Tuning a nanobody against a Methanobacterium DUF4332 protein

The surface covered by this nanobody was a patchwork of helices and loops, where a tryptophan, a methionine and other hydrophobic side chains lay among lysines and arginines. It belonged to a DUF4332 domain-containing protein from an unclassified Methanobacterium.

The target sequence: MSRNKKEPIDKLNNIGIKNTLHLFNRVKTPDDRNEVASETGLSNDEIMRLTKFCDLSRVKWMGPIFARLFLESKADTVEKLSESNPEILYEKLVEINNSKGYTKAKFVENDVRLCVNIAKMVPNVIKY

The starting nanobody: QVQLVESGGGVVQTGDSLMLSCTVSGHISSDSILGWFRQTPRKQREFVAAINRRGDKSIYGNSVKGRFTVSRDNAKNMVYLRMNSLKPEDTAVYFCAVKDYSESRREWYFPEDYWGQGTQVTVSS

The two are predicted to dock like this:
């Protein structure tokens, strides 16, 4: 199960942002994100990372692990993911996971290809 | 709550066609994705096909591209999988699925997928 960091979660909870859907609805535009940063004291980088996580979380279908892997790659938004070459991205994700150990679960190129194709179907609602 | 009920499975011969239906009850958002997966006893669920809410974008797994067609009828809240040129390798339990981001959540994790109970398709040699 994929989760945001616990300390930022406490700060978000304090202002009534209690789940991923609440966060998604509060971070759609730069002005939205600035407001959340002001209200929570989280840095702009922390808010941006959470925003991308919420964005990417709309793509997963076969389990929660891919949002974290994509976040560590150049395909760190739904739009970028949708434009990615699945073969090249797969090789990069294998390198990232071998280096950092985000998951012990084995994944194959077709898992990444599914994510890229699903990303093409997901509406682009986050304005970066 | 969202409920999914598959129908149309059965036993057919190699080369036959079959159409699966999935009734979707409950509210799903405009950015939901509806799809089909299949499972044999030995493997993880394999992606078969998906279609967006509008019905204007669809994707297929490599093993079924050109043979299977996903479609939907929004007025009836139905998703269909037309399977042509069936092979013994297509034998599986077929599941209808919805990925929906609009559901209210109480926890900090990804929106949940909704799955039907599945319908068996058996293709004889």
């Amino acid at each position: 199960m994929s989760r945001n960091k616990k300390e930022p979660i406490d700060k978000l909870n304090n202002i009534g942002i209690k789940n991923t859907l609440h966060l998604f609805n509060r971070v759609k535009t730069p002005d939205d994100r600035n407001e959340v940063a002001s209200e929570t004291g989280l840095s702009n980088d922390e808010i941006m990372r959470l925003t991308k996580f919420c964005d990417l979380s709309r793509v997963k279908w076969m389990g929660p692990i891919f949002a974290r892997l994509f976040l560590e790659s150049k395909a760190d938004t739904v739009e970028k993911l949708s434009e990615s070459n699945p073969e090249i991205l797969y090789e990069k994700l294998v390198e990232i996971n071998n280096s950092k150990g985000y998951t012990k679960a084995k994944f194959v190129e077709n898992d990444v290809r599914l994510c890229v194709n699903i990303a093409k179907m997901v509406p682009n609602v986050i304005k970066y | 709550q969202v409920q999914l009920v598959e129908s149309g499975g059965g036993v057919v011969q190699t080369g036959d066609s079959l159409m699966l239906s999935c009734t979707v009850s409950g509210h799903i958002s405009s950015d939901s994705i509806l799809g089909w997966f299949r499972q044999t006893p030995r493997k993880q669920r394999e992606f078969v096909a998906a279609i967006n809410r509008r019905g204007d974008k669809s994707i297929y797994g490599n093993s079924v591209k050109g043979r299977f067609t996903v479609s939907r009828d929004n007025a009836k809240n139905m998703v269909y999988l037309r399977m042509n040129s069936l092979k013994p390798e297509d034998t599986a339990v077929y599941f209808c699925a919805v990925k929906d981001y609009s559901e209210s959540r109480r926890e900090w994790y990804f929106p949940e997928d909704y799955w039907g109970q599945g319908t068996q398709v058996t293709v004889s040699s």

Residues are numbered sequentially along each chain, without an antibody numbering scheme. All structures, and all verdicts on whether binding rose, fell or held steady, were computed rather than measured. A script chose the mutations and applied them to the best design so far, called the parent sequence here.

At the outset, the target's W61 was surrounded by binder residues from the framework (F37, W115) and from the binding loops CDR1 (I33) and CDR3 (A97, K99, D113). CDR2 lay against the target helix carrying N117, I118 and M121.

The first variant, K99->L in CDR3, ranked worse than the starting design and was dropped. The lysine had rested against the target's V59, K60 and W61 and made a hydrogen bond to the backbone of K60. A leucine side chain cannot form that bond, which may account for the loss, although the variant could not be placed reliably enough to check.

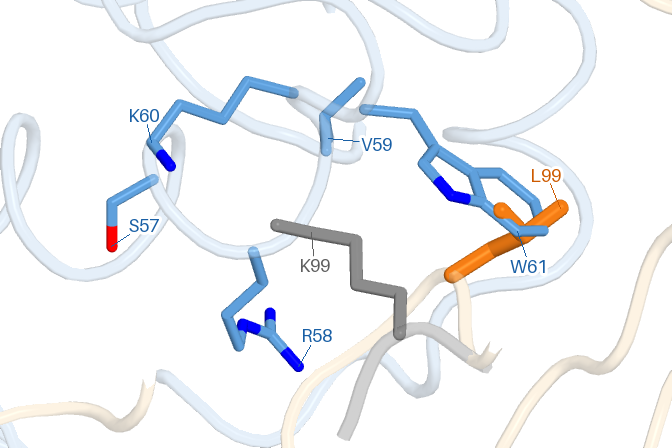
K99->L near target R58, V59, K60 and W61, with the variant overlaid on the earlier design, the old side chain in gray, the new one in orange and target residues in blue. These views use one predicted model apiece and draw its polar contacts as dashes; the description keeps to bonds found in a majority of the models.

Y101->L, also in CDR3, scored about level with the parent sequence, which stayed in place. Leucine leaned on the target's R58 as tyrosine had, suggesting that this contact did not require an aromatic ring. Elsewhere, the binder's F110 picked up target G63, while its K99 let go of target V59.

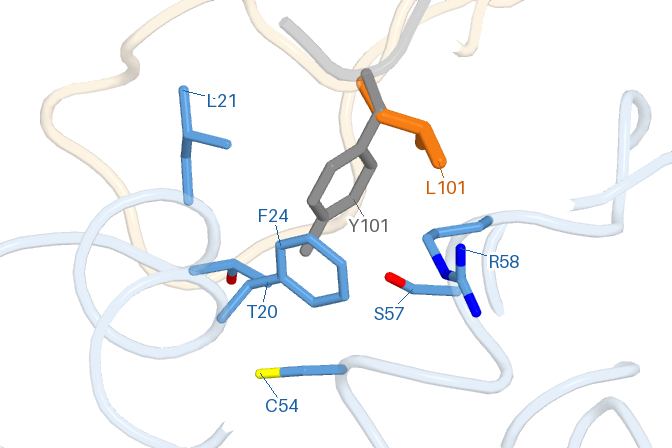
Y101->L with target T20, L21, F24, C54, S57 and R58.

The paired mutations I51->K/F110->D gave a predicted gain and were both carried forward. Position 51, in CDR2, only grazed the target's M121 before and after. In CDR3, F110 had merely brushed target S57, whereas the negatively charged aspartate formed a salt bridge with target K60. The binder's N52 also settled against M121, while its I59 and K99 lost their packing on I118 and K60, respectively. The salt bridge is a tempting explanation, but the mutations arrived together and neither can take the credit alone.

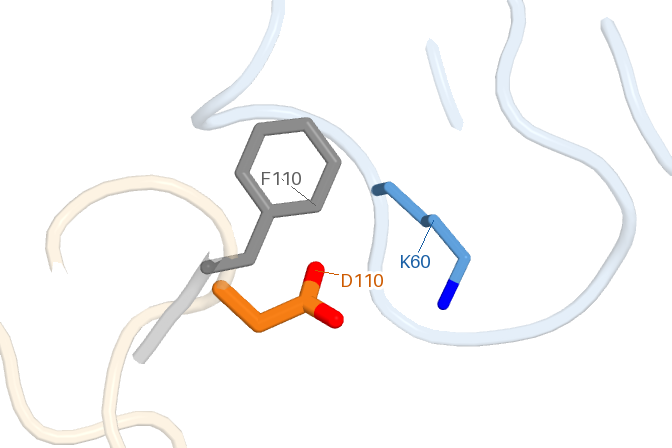
F110->D beside target K60, with the old binder overlaid on the new model.

K57->Q, in CDR2, was expected to hurt binding, so the lysine stayed. It had lain along the target's M121 and donated a hydrogen bond to the backbone of K120, while glutamine made only faint contact with either. The hydrogen bonds from binder K99 to target K60 and from binder Y109 to target T20 also disappeared, though K99 regained its packing on K60. The shorter, neutral side chain was probably less able to hold this end of the target helix.

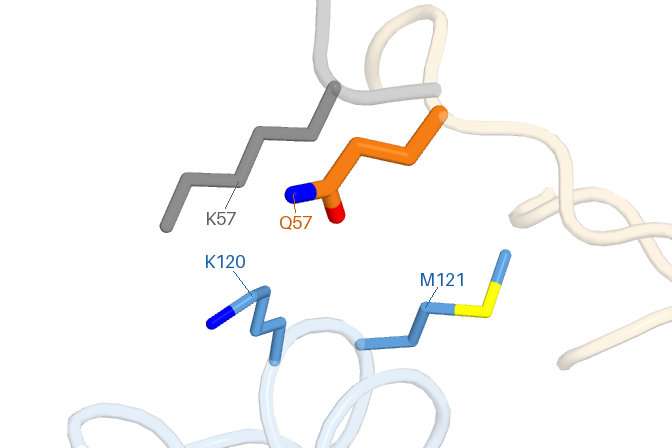
K57->Q next to target K120 and M121.

The CDR3 mutation D113->Y scored below the parent sequence and was set aside. Aspartate had sat against the target's W61. Tyrosine kept that contact and added K60, and the binder's I59 returned to target I118. These added contacts did not explain the loss, a reminder that touching more of the target need not improve a design.

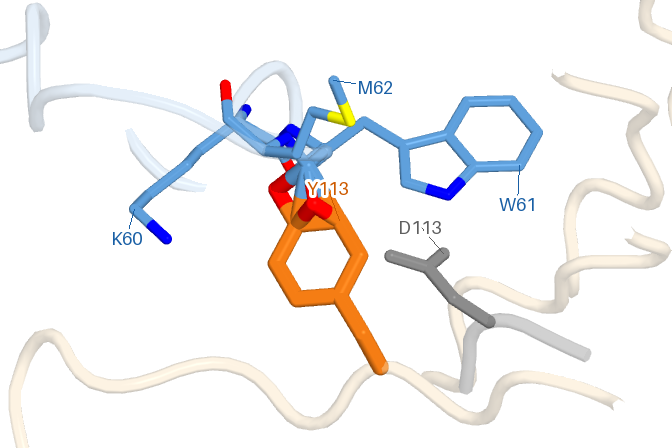
D113->Y with target K60, W61 and M62.

With I33->S/R106->H, the design ranked far worse, and neither mutation was kept. In CDR1, I33 had nestled among the target's W61, I118 and M121, while R106 in CDR3 had only skimmed N19 and L21. The variant had no dependable bound arrangement. Putting a small polar serine into a hydrophobic cluster seems the likelier cause, but this pair could not separate the effects.

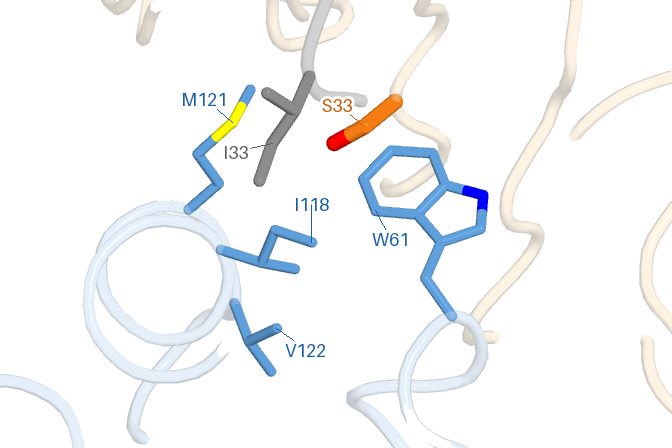
I33->S among target W61, I118, M121 and V122.

D110->N was predicted to boost binding, and this variant became the parent sequence. Replacing the acid with a neutral amide removed the salt bridge to the target's K60 and left the binder's residue 110 with no consistent partner. The contacts offered no reason for the gain, but the result suggested that the salt bridge had been dispensable. Exposed charge pairs often contribute little, because water already solvates both partners well.

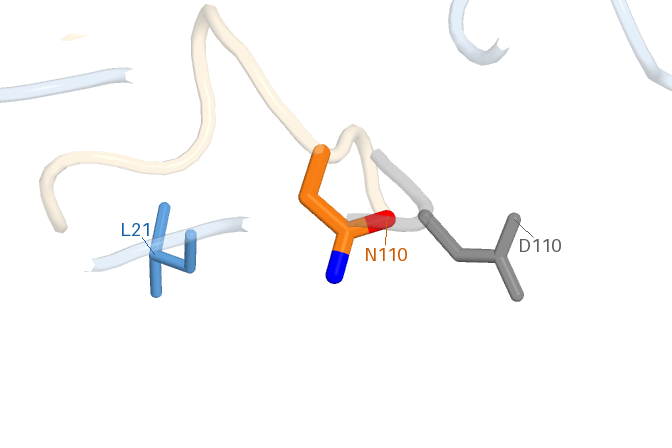
D110->N near target L21, with the old binder superimposed on the new model.

R106->W brought a predicted loss and went no further. The arginine had been at the fringe of the interface, just reaching the target's L21. Tryptophan made fuller contact with N19, and the binder's I59 gained target I118. Nothing in those contacts accounted for the result, though a large hydrophobic ring may be a poor trade for a charged group beside a polar asparagine.

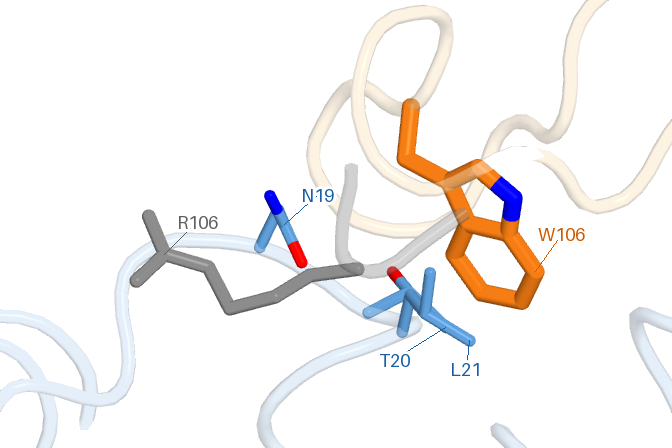
R106->W with target N19, T20 and L21, the old binder overlaid on the new model.

Nearby in CDR3, W108->Y scored above the parent sequence and was adopted. By this stage the tryptophan had only glancing contacts with the target's R58, P123 and V125, and the tyrosine had a similarly light one with N25. A smaller, more polar ring may have been easier to accommodate, but such faint contacts left the cause uncertain.

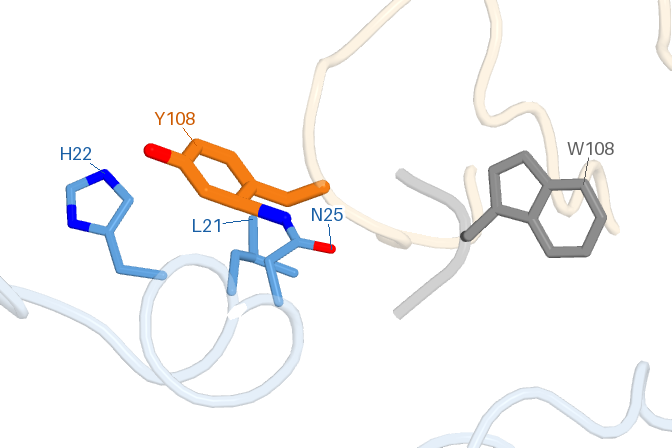
W108->Y near target L21, H22 and N25, with the old binder superimposed on the new model.

G35->W, in CDR1, was predicted to diminish binding sharply and was rejected. Glycine, which has no side chain, had sat just within reach of the target's W61. Tryptophan pressed on I118, and the nanobody shifted on the target. The binder's I33 lost W61, and its framework residues F37 and R45 lost M62, although P111 gained K60. The bulky ring appeared to crowd an already well-filled part of the interface.

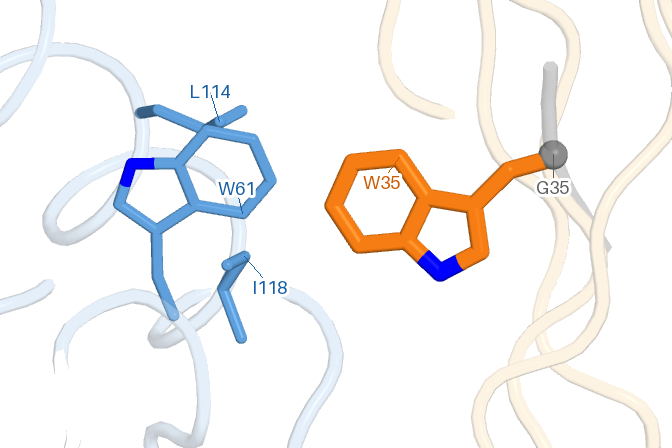
G35->W with target W61, L114 and I118.

The binder mutation N110->W ranked better and joined the parent sequence. In the parent's model, the asparagine now touched the target's L21. Tryptophan spread across T20, L21, F24 and R58, a patch that plausibly suited its broad ring: leucine and phenylalanine offer hydrophobic surface, and arginine can lie against an aromatic face. The original phenylalanine had not engaged this patch, so being aromatic was apparently not enough, at least in the starting sequence.

Other contacts moved too. The backbone of binder Y108 gained a hydrogen bond to target K28, and binder N62 left R113 to form one with the target's own N110. The binder's K57 exchanged its hydrogen bond to K120 for packing against that residue.

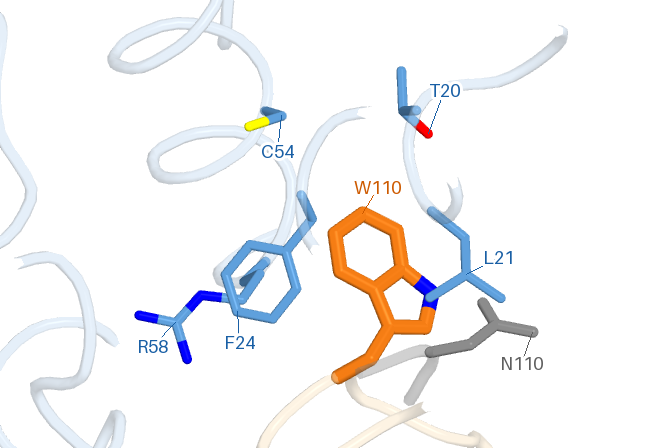
N110->W on the binder, with target T20, L21, F24, C54 and R58.

D113->L produced a large predicted loss and was discarded. Aspartate now only brushed the target's K60 and W61, and leucine brushed W61 alone. Farther away, binder I33 lost I118, A50 lost W61, and the Y109 backbone lost its hydrogen bond to R58, even as K99 gained bonds to the target backbone at R58 and V59. Since tyrosine had also fared poorly here, the aspartate may have helped to shape CDR3 in a way that larger, uncharged residues could not.

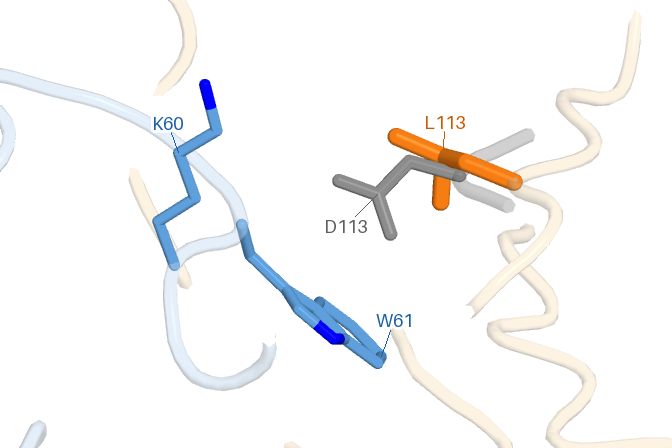
D113->L beside target K60 and W61.

Together, R106->D/W110->D were expected to hurt, and the parent sequence was retained. The backbone of R106 had been hydrogen-bonded to the target's N25, whereas D106 scarcely reached K28. At binder position 110, the broad contact with T20, L21, F24 and R58 dwindled to a light touch on L21. The hydrogen bonds that had arrived with W110 vanished, and K57 reverted to its earlier one. Losing the tryptophan probably mattered, though the mutation at 106 may have shared the blame.

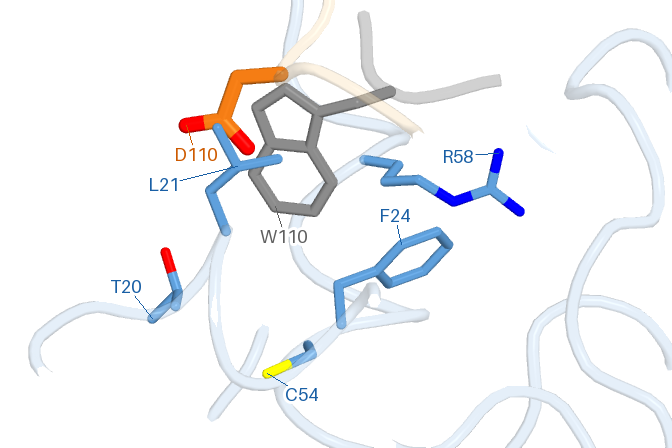
W110->D with target T20, L21, F24, C54 and R58.

G35->W, tried again on the updated parent sequence, scored far below it, so glycine remained. This time the tryptophan lay against both W61 and I118 of the target, where glycine had only grazed W61. However, the binder's I33 lost those same residues, and F37 lost M62. The new ring seemed to win its contacts by displacing its neighbors.

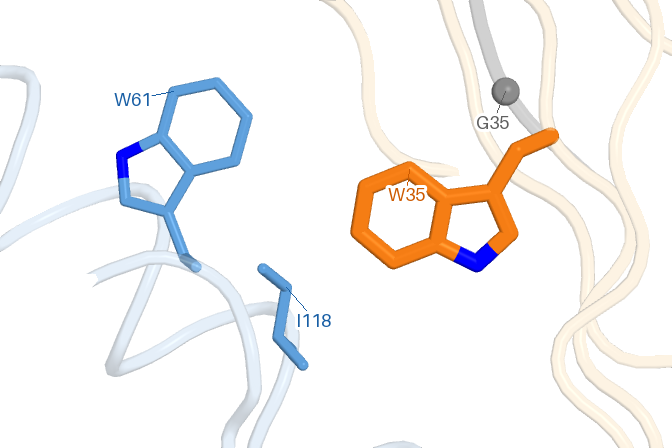
G35->W next to target W61 and I118.

K57->D ranked far worse and was not kept. The lysine had rested on the target's K120 and M121, and with aspartate the nanobody could not be positioned with confidence. Alongside the glutamine result, this suggested a need for length and perhaps positive charge. The nearby target lysine did not make an acid welcome, possibly because the interaction had relied on backbone and nonpolar atoms.

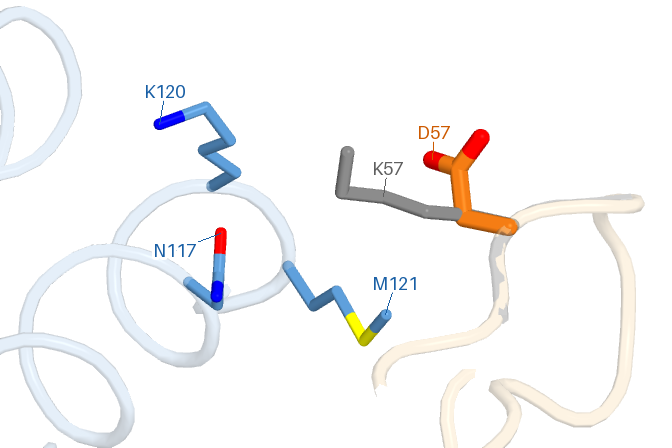
K57->D near target N117, K120 and M121, with the variant overlaid on the earlier design.

I33->L was expected to hurt binding badly, and isoleucine stayed. It had bridged the target's W61, I118 and M121, while the leucine variant yielded no trustworthy placement. These side chains match in size and are similarly hydrophobic, but isoleucine branches closer to the backbone. Shape therefore seemed to matter here, which would also fit the earlier loss in the variant containing serine.

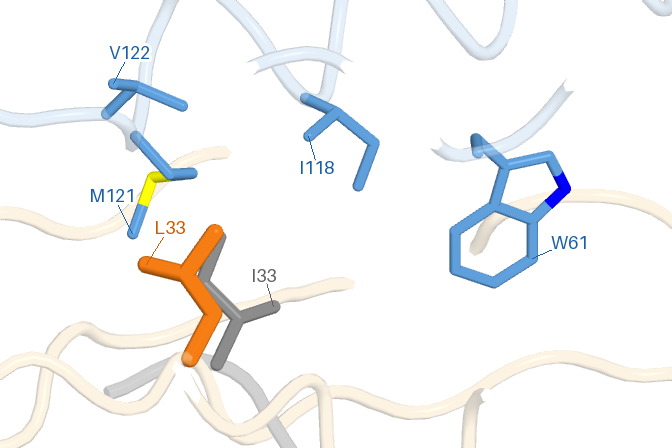
I33->L among target W61, I118, M121 and V122.

Y108->V left predicted binding essentially unchanged, and the parent sequence kept its tyrosine. Y108 had used its backbone to form a hydrogen bond with the target's K28, while valine made only passing contact with F24, N25 and K28. The tyrosine ring thus appeared to add little, and its earlier advantage may have come from removing tryptophan's bulk.

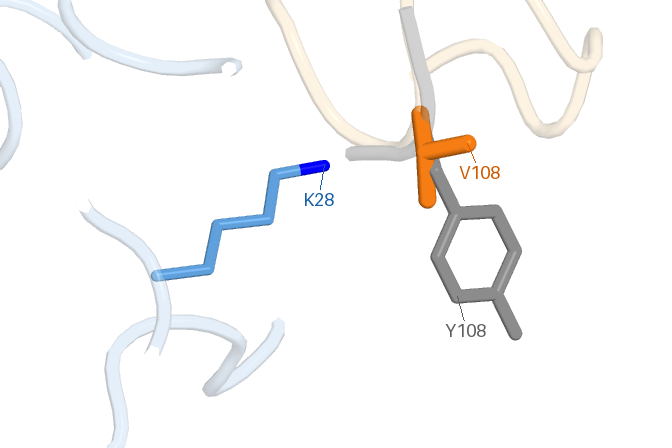
Y108->V beside target K28.

The best design overall carried I51->K/W108->Y/F110->W, with position 110 having passed through aspartate and asparagine on the way. It ranked far better than the starting nanobody, and its interface was predicted with moderate confidence.

The final sequence: QVQLVESGGGVVQTGDSLMLSCTVSGHISSDSILGWFRQTPRKQREFVAAKNRRGDKSIYGNSVKGRFTVSRDNAKNMVYLRMNSLKPEDTAVYFCAVKDYSESRREYYWPEDYWGQGTQVTVSS

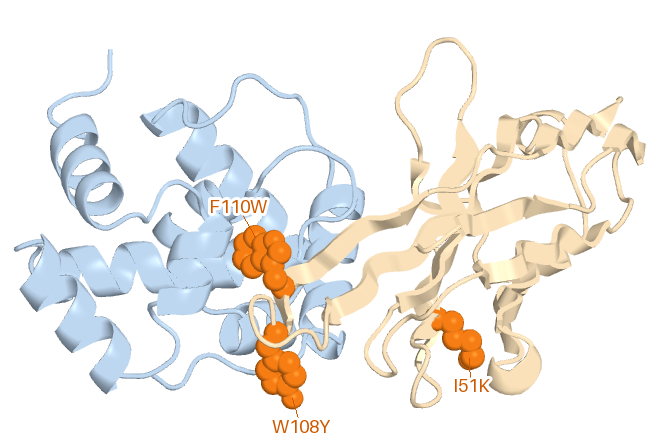
The whole final complex, with the target in pale blue, the binder in pale orange and side chains that differ from the start as orange spheres.

Against this target, the predictions favored a binder that enclosed the target's W61 with I33, F37, A50, A97, K99 and W115, and covered its M121 with I33, N52, K57 and I59. Within that core, they preferred isoleucine's particular shape at binder position 33, glycine's lack of bulk at 35, and long lysines at 57 and 99, able both to pack and to reach the target backbone. They also favored aspartate at 113 despite its sparse contacts, and tryptophan at 110 to cover the target's T20, L21, F24 and R58.

There was more freedom at binder position 101, which tolerated leucine in the starting design, and at 108, where tyrosine and valine ranked alike. Lysine at 51 was never tested alone, and no variant replacing arginine at 106 came out ahead. The predictions argued against tryptophan at 35, 106 or 108, shorter neutral or acidic residues at 57, leucine at 33 or 99, and large hydrophobic residues at 113.